Nanobody design against a DUF6957 domain-containing protein

The target is a DUF6957 domain-containing protein from Gammaproteobacteria.

Target sequence: MNIEEFLDQTDRVFNDEGIPCDFGCSQHSIPTMIEYVKNNLSPYPYTVVSGWKWIDIDVSKEIKEDLKKYGFKPCALFARKVIDAERMRRFNSVRTTLLQGFHNNCIFLTQNTAYILCGPGKRVSINSRVFSSLMG

Starting nanobody, numbered sequentially along the chain: EVQLVESGGGLVQPGGSLRLSCAASGFNFRLRNMSWVRQAPGKGLEWVSYINWNGSDTNYADSVKGRFTISRDNSKNTLYLQMNSLRAEDTASYYCARLEVGYGLRLVWGQGTLVTVSS

Predicted complex (target, then binder):
Amino acid sequence: MNIEEFLDQTDRVFNDEGIPCDFGCSQHSIPTMIEYVKNNLSPYPYTVVSGWKWIDIDVSKEIKEDLKKYGFKPCALFARKVIDAERMRRFNSVRTTLLQGFHNNCIFLTQNTAYILCGPGKRVSINSRVFSSLMG
Amino acid sequence: EVQLVESGGGLVQPGGSLRLSCAASGFNFRLRNMSWVRQAPGKGLEWVSYINWNGSDTNYADSVKGRFTISRDNSKNTLYLQMNSLRAEDTASYYCARLEVGYGLRLVWGQGTLVTVSS
């Protein structure tokens, strides 16, 4: 991967572009989704986010099947703003680890947190090497 | 401090049964999907079975489907594998495992328990 291609894919994560994504809940529905997490996904802490981007990570079919064997999909989330969080946070934006479950069209469950996606978002696809560098 | 301790292995005849246990500590077991993996002598690591964090979703390798049953007891921080109709090709060290997903992918497993299926 050349530097121009790397920078282009990095920009896809952080800019306002991407395929409009019809996941997410209204701000009005947030209390209901928090109760869902508490009743169905306990003991996962919730975090409500907006300005979110669903990231599909381009991986081979073999890697996708290997992730499935351990309960994960090659998807992650970036969100510009934390609206509400059960745990104190240092930063107002979020970069998640891999998806292990998706509930009610708006709850992105990782191995650590149930992220409630509020409002509209976008969806992008990036190379796995780009994703790894952004996480680390 | 993360520990996974497997037990219940031993020598068993073909067609027999064993139940493996895995005691977990040092992490929040109730939040983690768990798997069993195995390694036959001189072979690579083979995935055996998966169970999600609350036990509602399970899956099995084709080679063990219908014979092995994965389960968990989150109140005891324990993962189980019931192995029935054992065959010689099931001879292996069995490990409970989880995939750590953060700034990279790392498989975390215990010391293992040896299952030998032999007449």

All structures and binding effects described here are computed predictions, not measurements.

Mutant 1. Leu31His + Trp53Asp ranks far worse than the starting nanobody. In that parent sequence, Leu31 of CDR1 lies against the target's Pro43 and Tyr44, and Trp53 of CDR2 covers Leu41, Ser42 and Tyr44 of the same loop. The mutant has no reliable docked position. Polar side chains probably suit this largely nonpolar patch poorly, though either swap could be responsible.

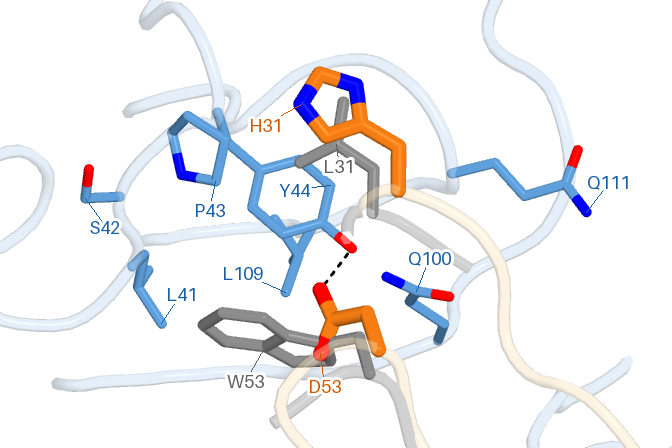
Leu31His + Trp53Asp near Leu41, Pro43 and Tyr44, with old side chains in gray, new ones in orange and target residues in blue. The close-ups each come from a single predicted structure, whose polar contacts are dashed; the description keeps to bonds found in a majority of the models.

Mutant 2. Leu31Ile alone leaves the ranking essentially unchanged. Isoleucine keeps leucine's packing against the target's Pro43 and Tyr44, along with the backbone hydrogen bond to Tyr44. The site seems to accept either shape of aliphatic side chain, and the parent sequence stays as it is.

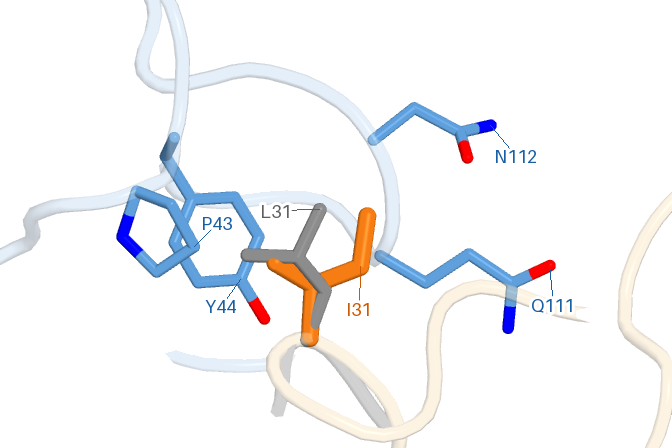
Leu31Ile beside the target's Pro43 and Tyr44.

Mutant 3. With Gly102Leu + Tyr103Pro in CDR3, the design comes out far behind in the prediction. The parent's Gly102 only grazes the target's Thr97, while Tyr103 rests on Met135 and Gly136. Leucine adds bulk and proline restricts the backbone, so either might distort the loop, but the mutant cannot be placed reliably enough to tell.

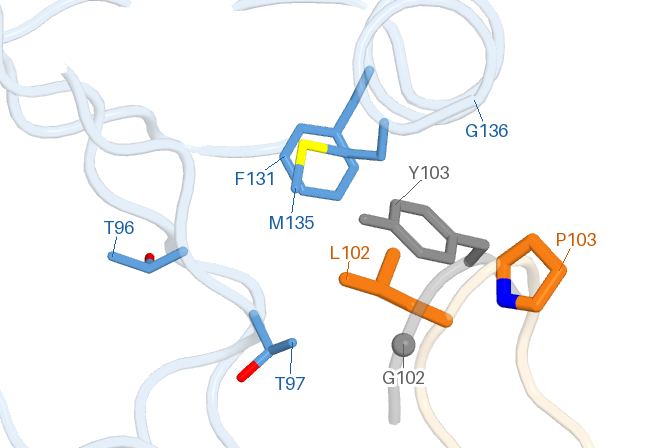
Gly102Leu + Tyr103Pro near the target's Thr97, Met135 and Gly136.

Mutant 4. Gly102Ser ranks better. Serine brushes the target's Gln111 as well as Thr97, while the binder's neighboring Val101 loses its backbone hydrogen bond to Gln111. These contacts do not explain the gain; one possibility is that serine steadies the loop without adding much bulk. This mutant becomes the parent sequence.

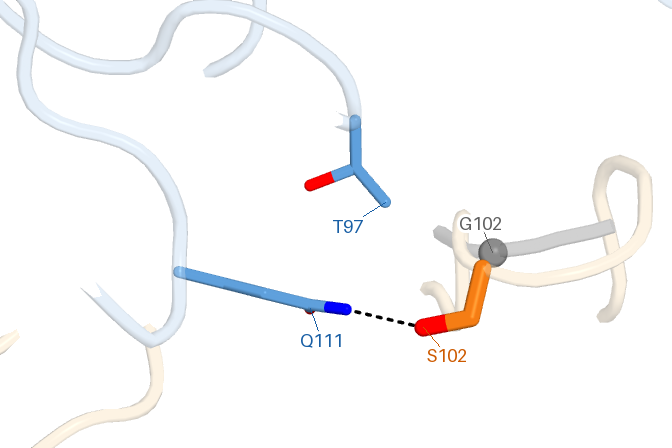
Gly102Ser with the target's Thr97 and Gln111.

Mutant 5. The modelled interaction gets much weaker with Leu31Phe + Leu99Lys, and no convincing complex emerges. Leu99 in the parent's CDR3 sits against the target's aromatic Tyr70 and Phe72, where burying a lysine charge would probably be costly. Phenylalanine may also be too bulky for Leu31's place by Pro43 and Tyr44, and the two effects cannot be separated.

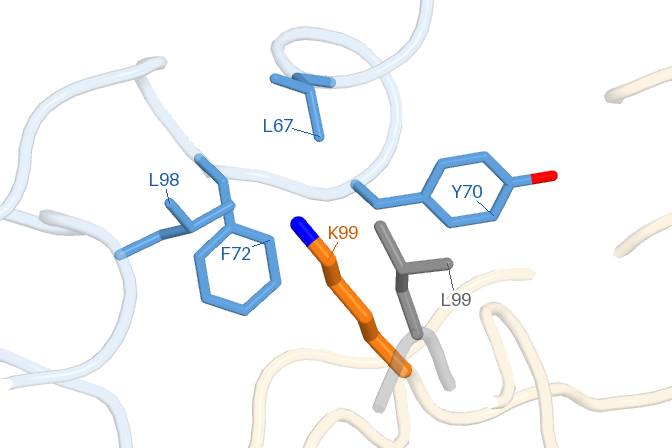
Leu99Lys, overlaid on the parent's pose, near the target's Tyr70 and Phe72.

Mutant 6. Leu99Glu + Ser102Asp falls far behind in the prediction, with no dependable binding position. One negative charge replaces the leucine against the target's Tyr70 and Phe72, and another replaces the serine skimming Thr97 and Gln111. Carboxylates are costly to take out of water, and none of these target residues offers a positive charge in return, which may account for the loss.

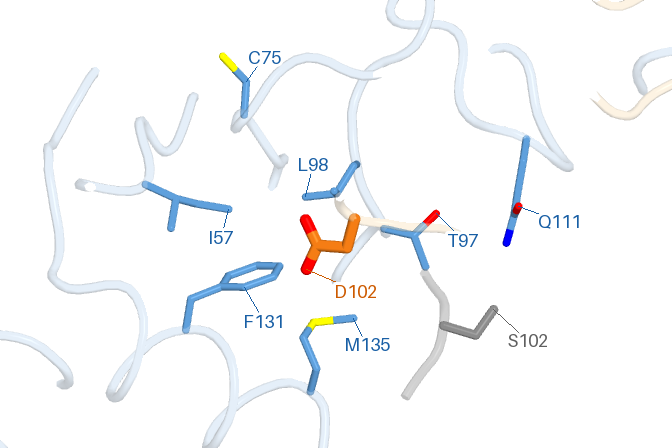
Ser102Asp, overlaid on the parent's pose, near the target's Thr97, Leu98 and Gln111.

Mutant 7. Arg32Leu + Leu99Trp ranks much worse, and its placement is uncertain. The parent's Arg32, in CDR1, lies along the target's Gln111 and hydrogen-bonds to its backbone, which a leucine side chain cannot do. Tryptophan keeps position 99 hydrophobic but may crowd Tyr70 and Phe72. Either problem could be enough.

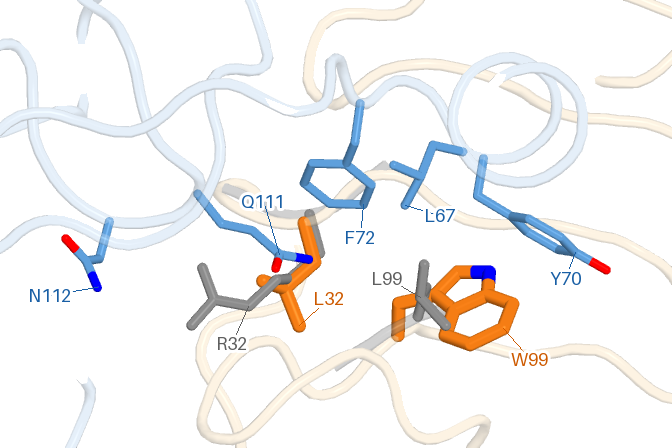
Arg32Leu + Leu99Trp among the target's Tyr70, Phe72, Gln111 and Asn112.

Mutant 8. For Arg32Asp + Leu107Pro, the modelled interaction is far weaker and no trustworthy pose is found. Aspartate is short and accepts hydrogen bonds, so it is unlikely to replace arginine as a donor to the target's Gln111 backbone. Proline removes the CDR3 leucine that leans on Tyr70 and may bend the base of the loop. Neither swap is tested alone.

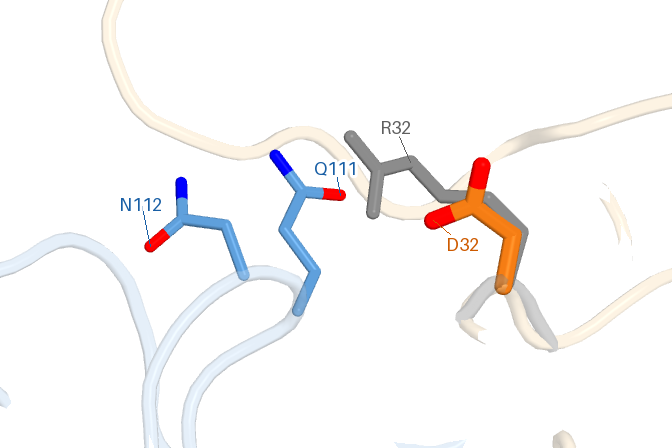
Arg32Asp, overlaid on the parent's pose, beside the target's Gln111 and Asn112.

Mutant 9. Ser35Ile + Leu99Met comes out far behind in the prediction, without a settled complex. In the parent sequence, both Ser35 of CDR1 and Leu99 touch the target's Tyr70. Methionine is a fairly mild replacement for leucine, so crowding by the larger residue at 35 is a plausible cause, although this pair cannot establish it.

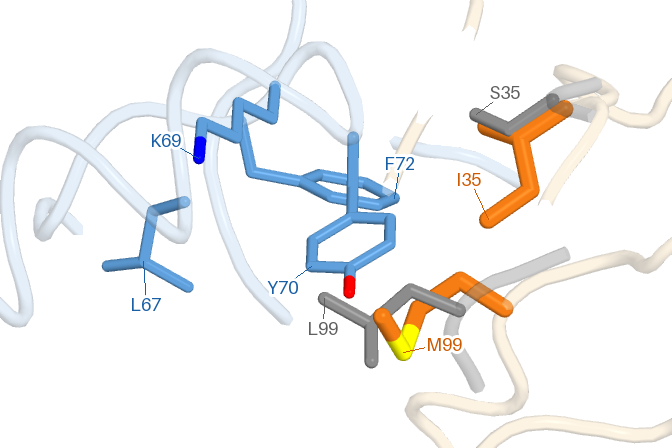
Ser35Ile + Leu99Met around the target's Lys69, Tyr70 and Phe72.

Mutant 10. Tyr50Phe + Val101Thr ranks better. In CDR2, phenylalanine covers the target's Lys69, Tyr70 and Gly71 just as tyrosine does, so the hydroxyl appears dispensable. In CDR3, threonine retains valine's packing on Phe72 and Leu98 and adds a hydrogen bond to Gln111. A valine-like shape with a polar group plausibly suits this boundary between nonpolar and polar surface. The gain belongs to the pair, and both swaps enter the parent sequence.

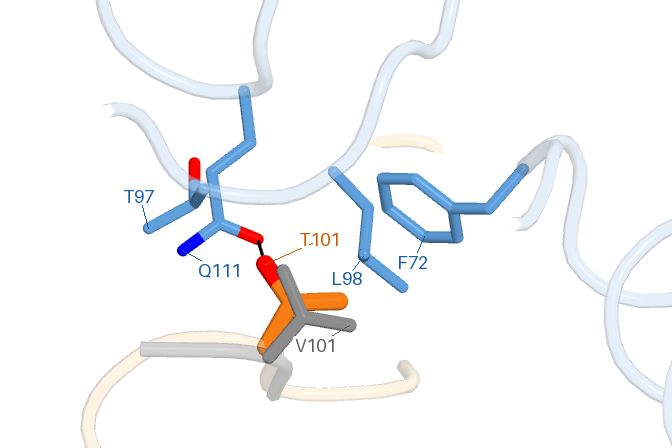
Val101Thr with the target's Phe72, Leu98 and Gln111.

Mutant 11. With Leu31Met + Tyr103Asn, the modelled interaction gets stronger. The longer, flexible methionine preserves the contacts with the target's Pro43 and Tyr44 and also reaches Asn112. Position 103 has no lasting target contact by now, as either tyrosine or asparagine. Nearby hydrogen bonds rearrange: the binder's Arg32 gains one to Asn112, the backbones of Leu99 and Thr101 bond to Gln111, and Glu100 and Ser102 lose their bonds to it. Methionine's reach may help, but asparagine could act through the shape of CDR3. Both swaps are carried forward.

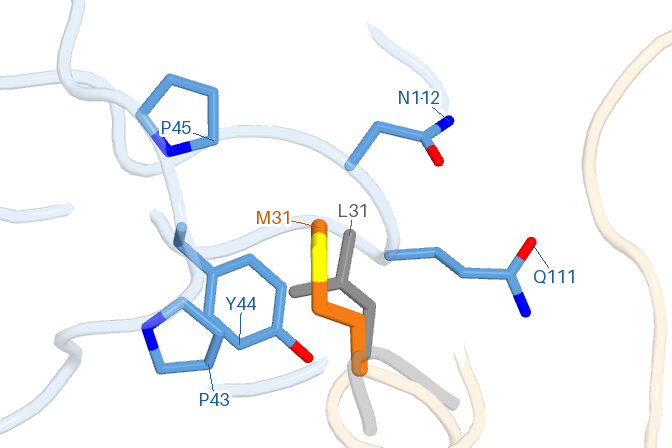
Leu31Met beside the target's Pro43, Tyr44 and Asn112.

Mutant 12. Trp53Val ranks far worse. The parent's tryptophan spans the target's Leu41, Pro43 and Tyr44, whereas the valine mutant has no credible docked position. Since valine is also hydrophobic, the size and flat face of the ring are probably what matter. Losing that ring could likewise explain mutant 1.

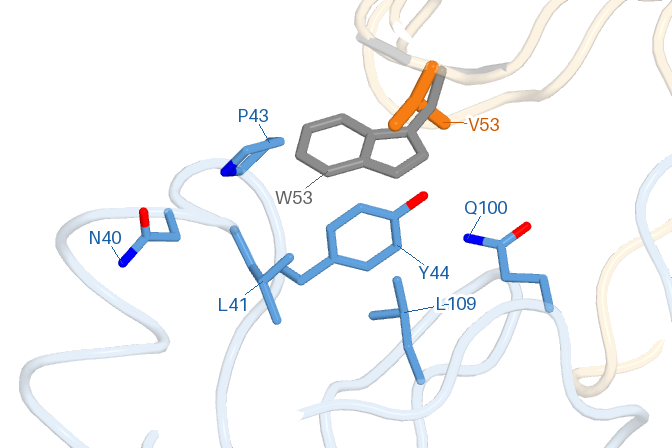
Trp53Val, overlaid on the parent's pose, near the target's Leu41, Pro43 and Tyr44.

Mutant 13. Phe50Tyr + Thr101His ends up far behind in the prediction and cannot be positioned with confidence. Tyrosine at 50 is accommodated against the target's Lys69, Tyr70 and Gly71 in earlier parents, so suspicion falls on histidine, without proof. Its ring may not fit where threonine touches Phe72 and bonds to Gln111 through both side chain and backbone.

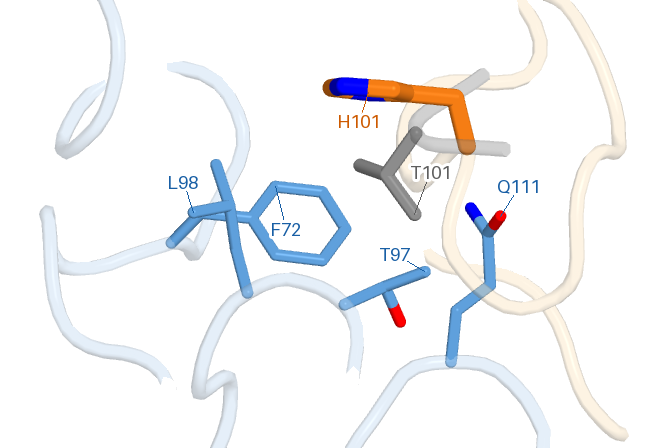
Thr101His, overlaid on the parent's pose, near the target's Phe72 and Gln111.

Mutant 14. Ser35Met + Phe50Ile makes the modelled interaction much weaker, leaving no reliable pose. Isoleucine removes the flat ring lying over the target's Lys69, Tyr70 and Gly71, and methionine adds bulk where serine meets Tyr70. As in mutant 9, limited room at 35 would fit the result, but a second swap again clouds the interpretation.

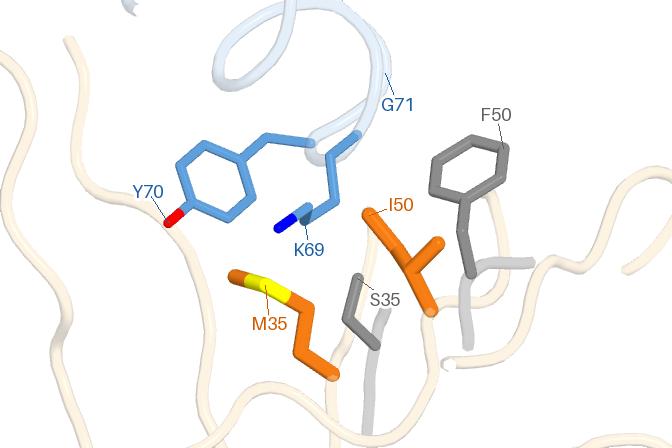
Ser35Met + Phe50Ile at the target's Lys69, Tyr70 and Gly71.

Mutant 15. Leu99Ile ranks worse. Isoleucine still contacts the target's Tyr70 and Phe72 and keeps the backbone hydrogen bond to Gln111, but the binder's Thr101 loses its own backbone bond to that glutamine. Branching closer to the main chain may shift CDR3 a little, suggesting that position 99 is sensitive to shape as well as hydrophobicity. Leucine stays.

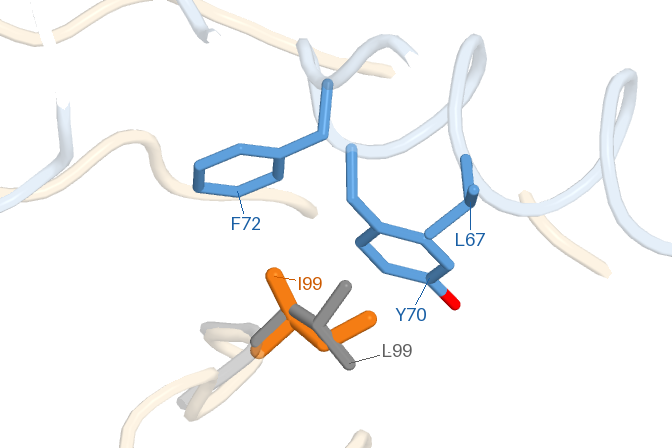
Leu99Ile against the target's Leu67, Tyr70 and Phe72.

The best design overall is mutant 11, which carries Leu31Met + Tyr50Phe + Val101Thr + Gly102Ser + Tyr103Asn. It ranks far better than the starting nanobody, and its interface is predicted with confidence.

Final sequence: EVQLVESGGGLVQPGGSLRLSCAASGFNFRMRNMSWVRQAPGKGLEWVSFINWNGSDTNYADSVKGRFTISRDNSKNTLYLQMNSLRAEDTASYYCARLETSNGLRLVWGQGTLVTVSS

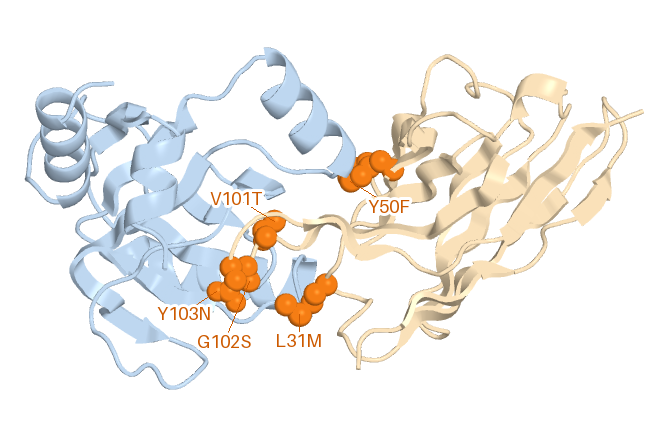
The final complex, with the target in pale blue, the binder in pale orange and the side chains that differ from the start as orange spheres.

The predictions favor a binder that covers three neighboring parts of this target. On the loop from Leu41 to Tyr44, they favor the large ring of Trp53 and a nonaromatic, hydrophobic residue at binder position 31, with methionine in the best design. The binder's Arg30 also rests on Pro43.

Around the target's Tyr70 and Phe72, they favor leucine at 99, an aromatic ring at 50 and probably a small residue at 35. The binder's Asn33, framework Trp47, Leu105 and Leu107 complete the contact with this helix and its surroundings, though none is varied alone.

At the target's Gln111 and Asn112, the favored design supplies hydrogen bonds from Arg32, Thr101 and the CDR3 backbone. Serine is preferred to glycine at 102, and position 103 needs no aromatic contact.

The clearest swaps to avoid are shrinking Trp53 to valine and, less severely, turning Leu99 into isoleucine. Charge at 99, added bulk at 35 or 101, loss of Arg32 and proline in CDR3 also look unfavorable in the predictions, but that evidence comes only from paired swaps.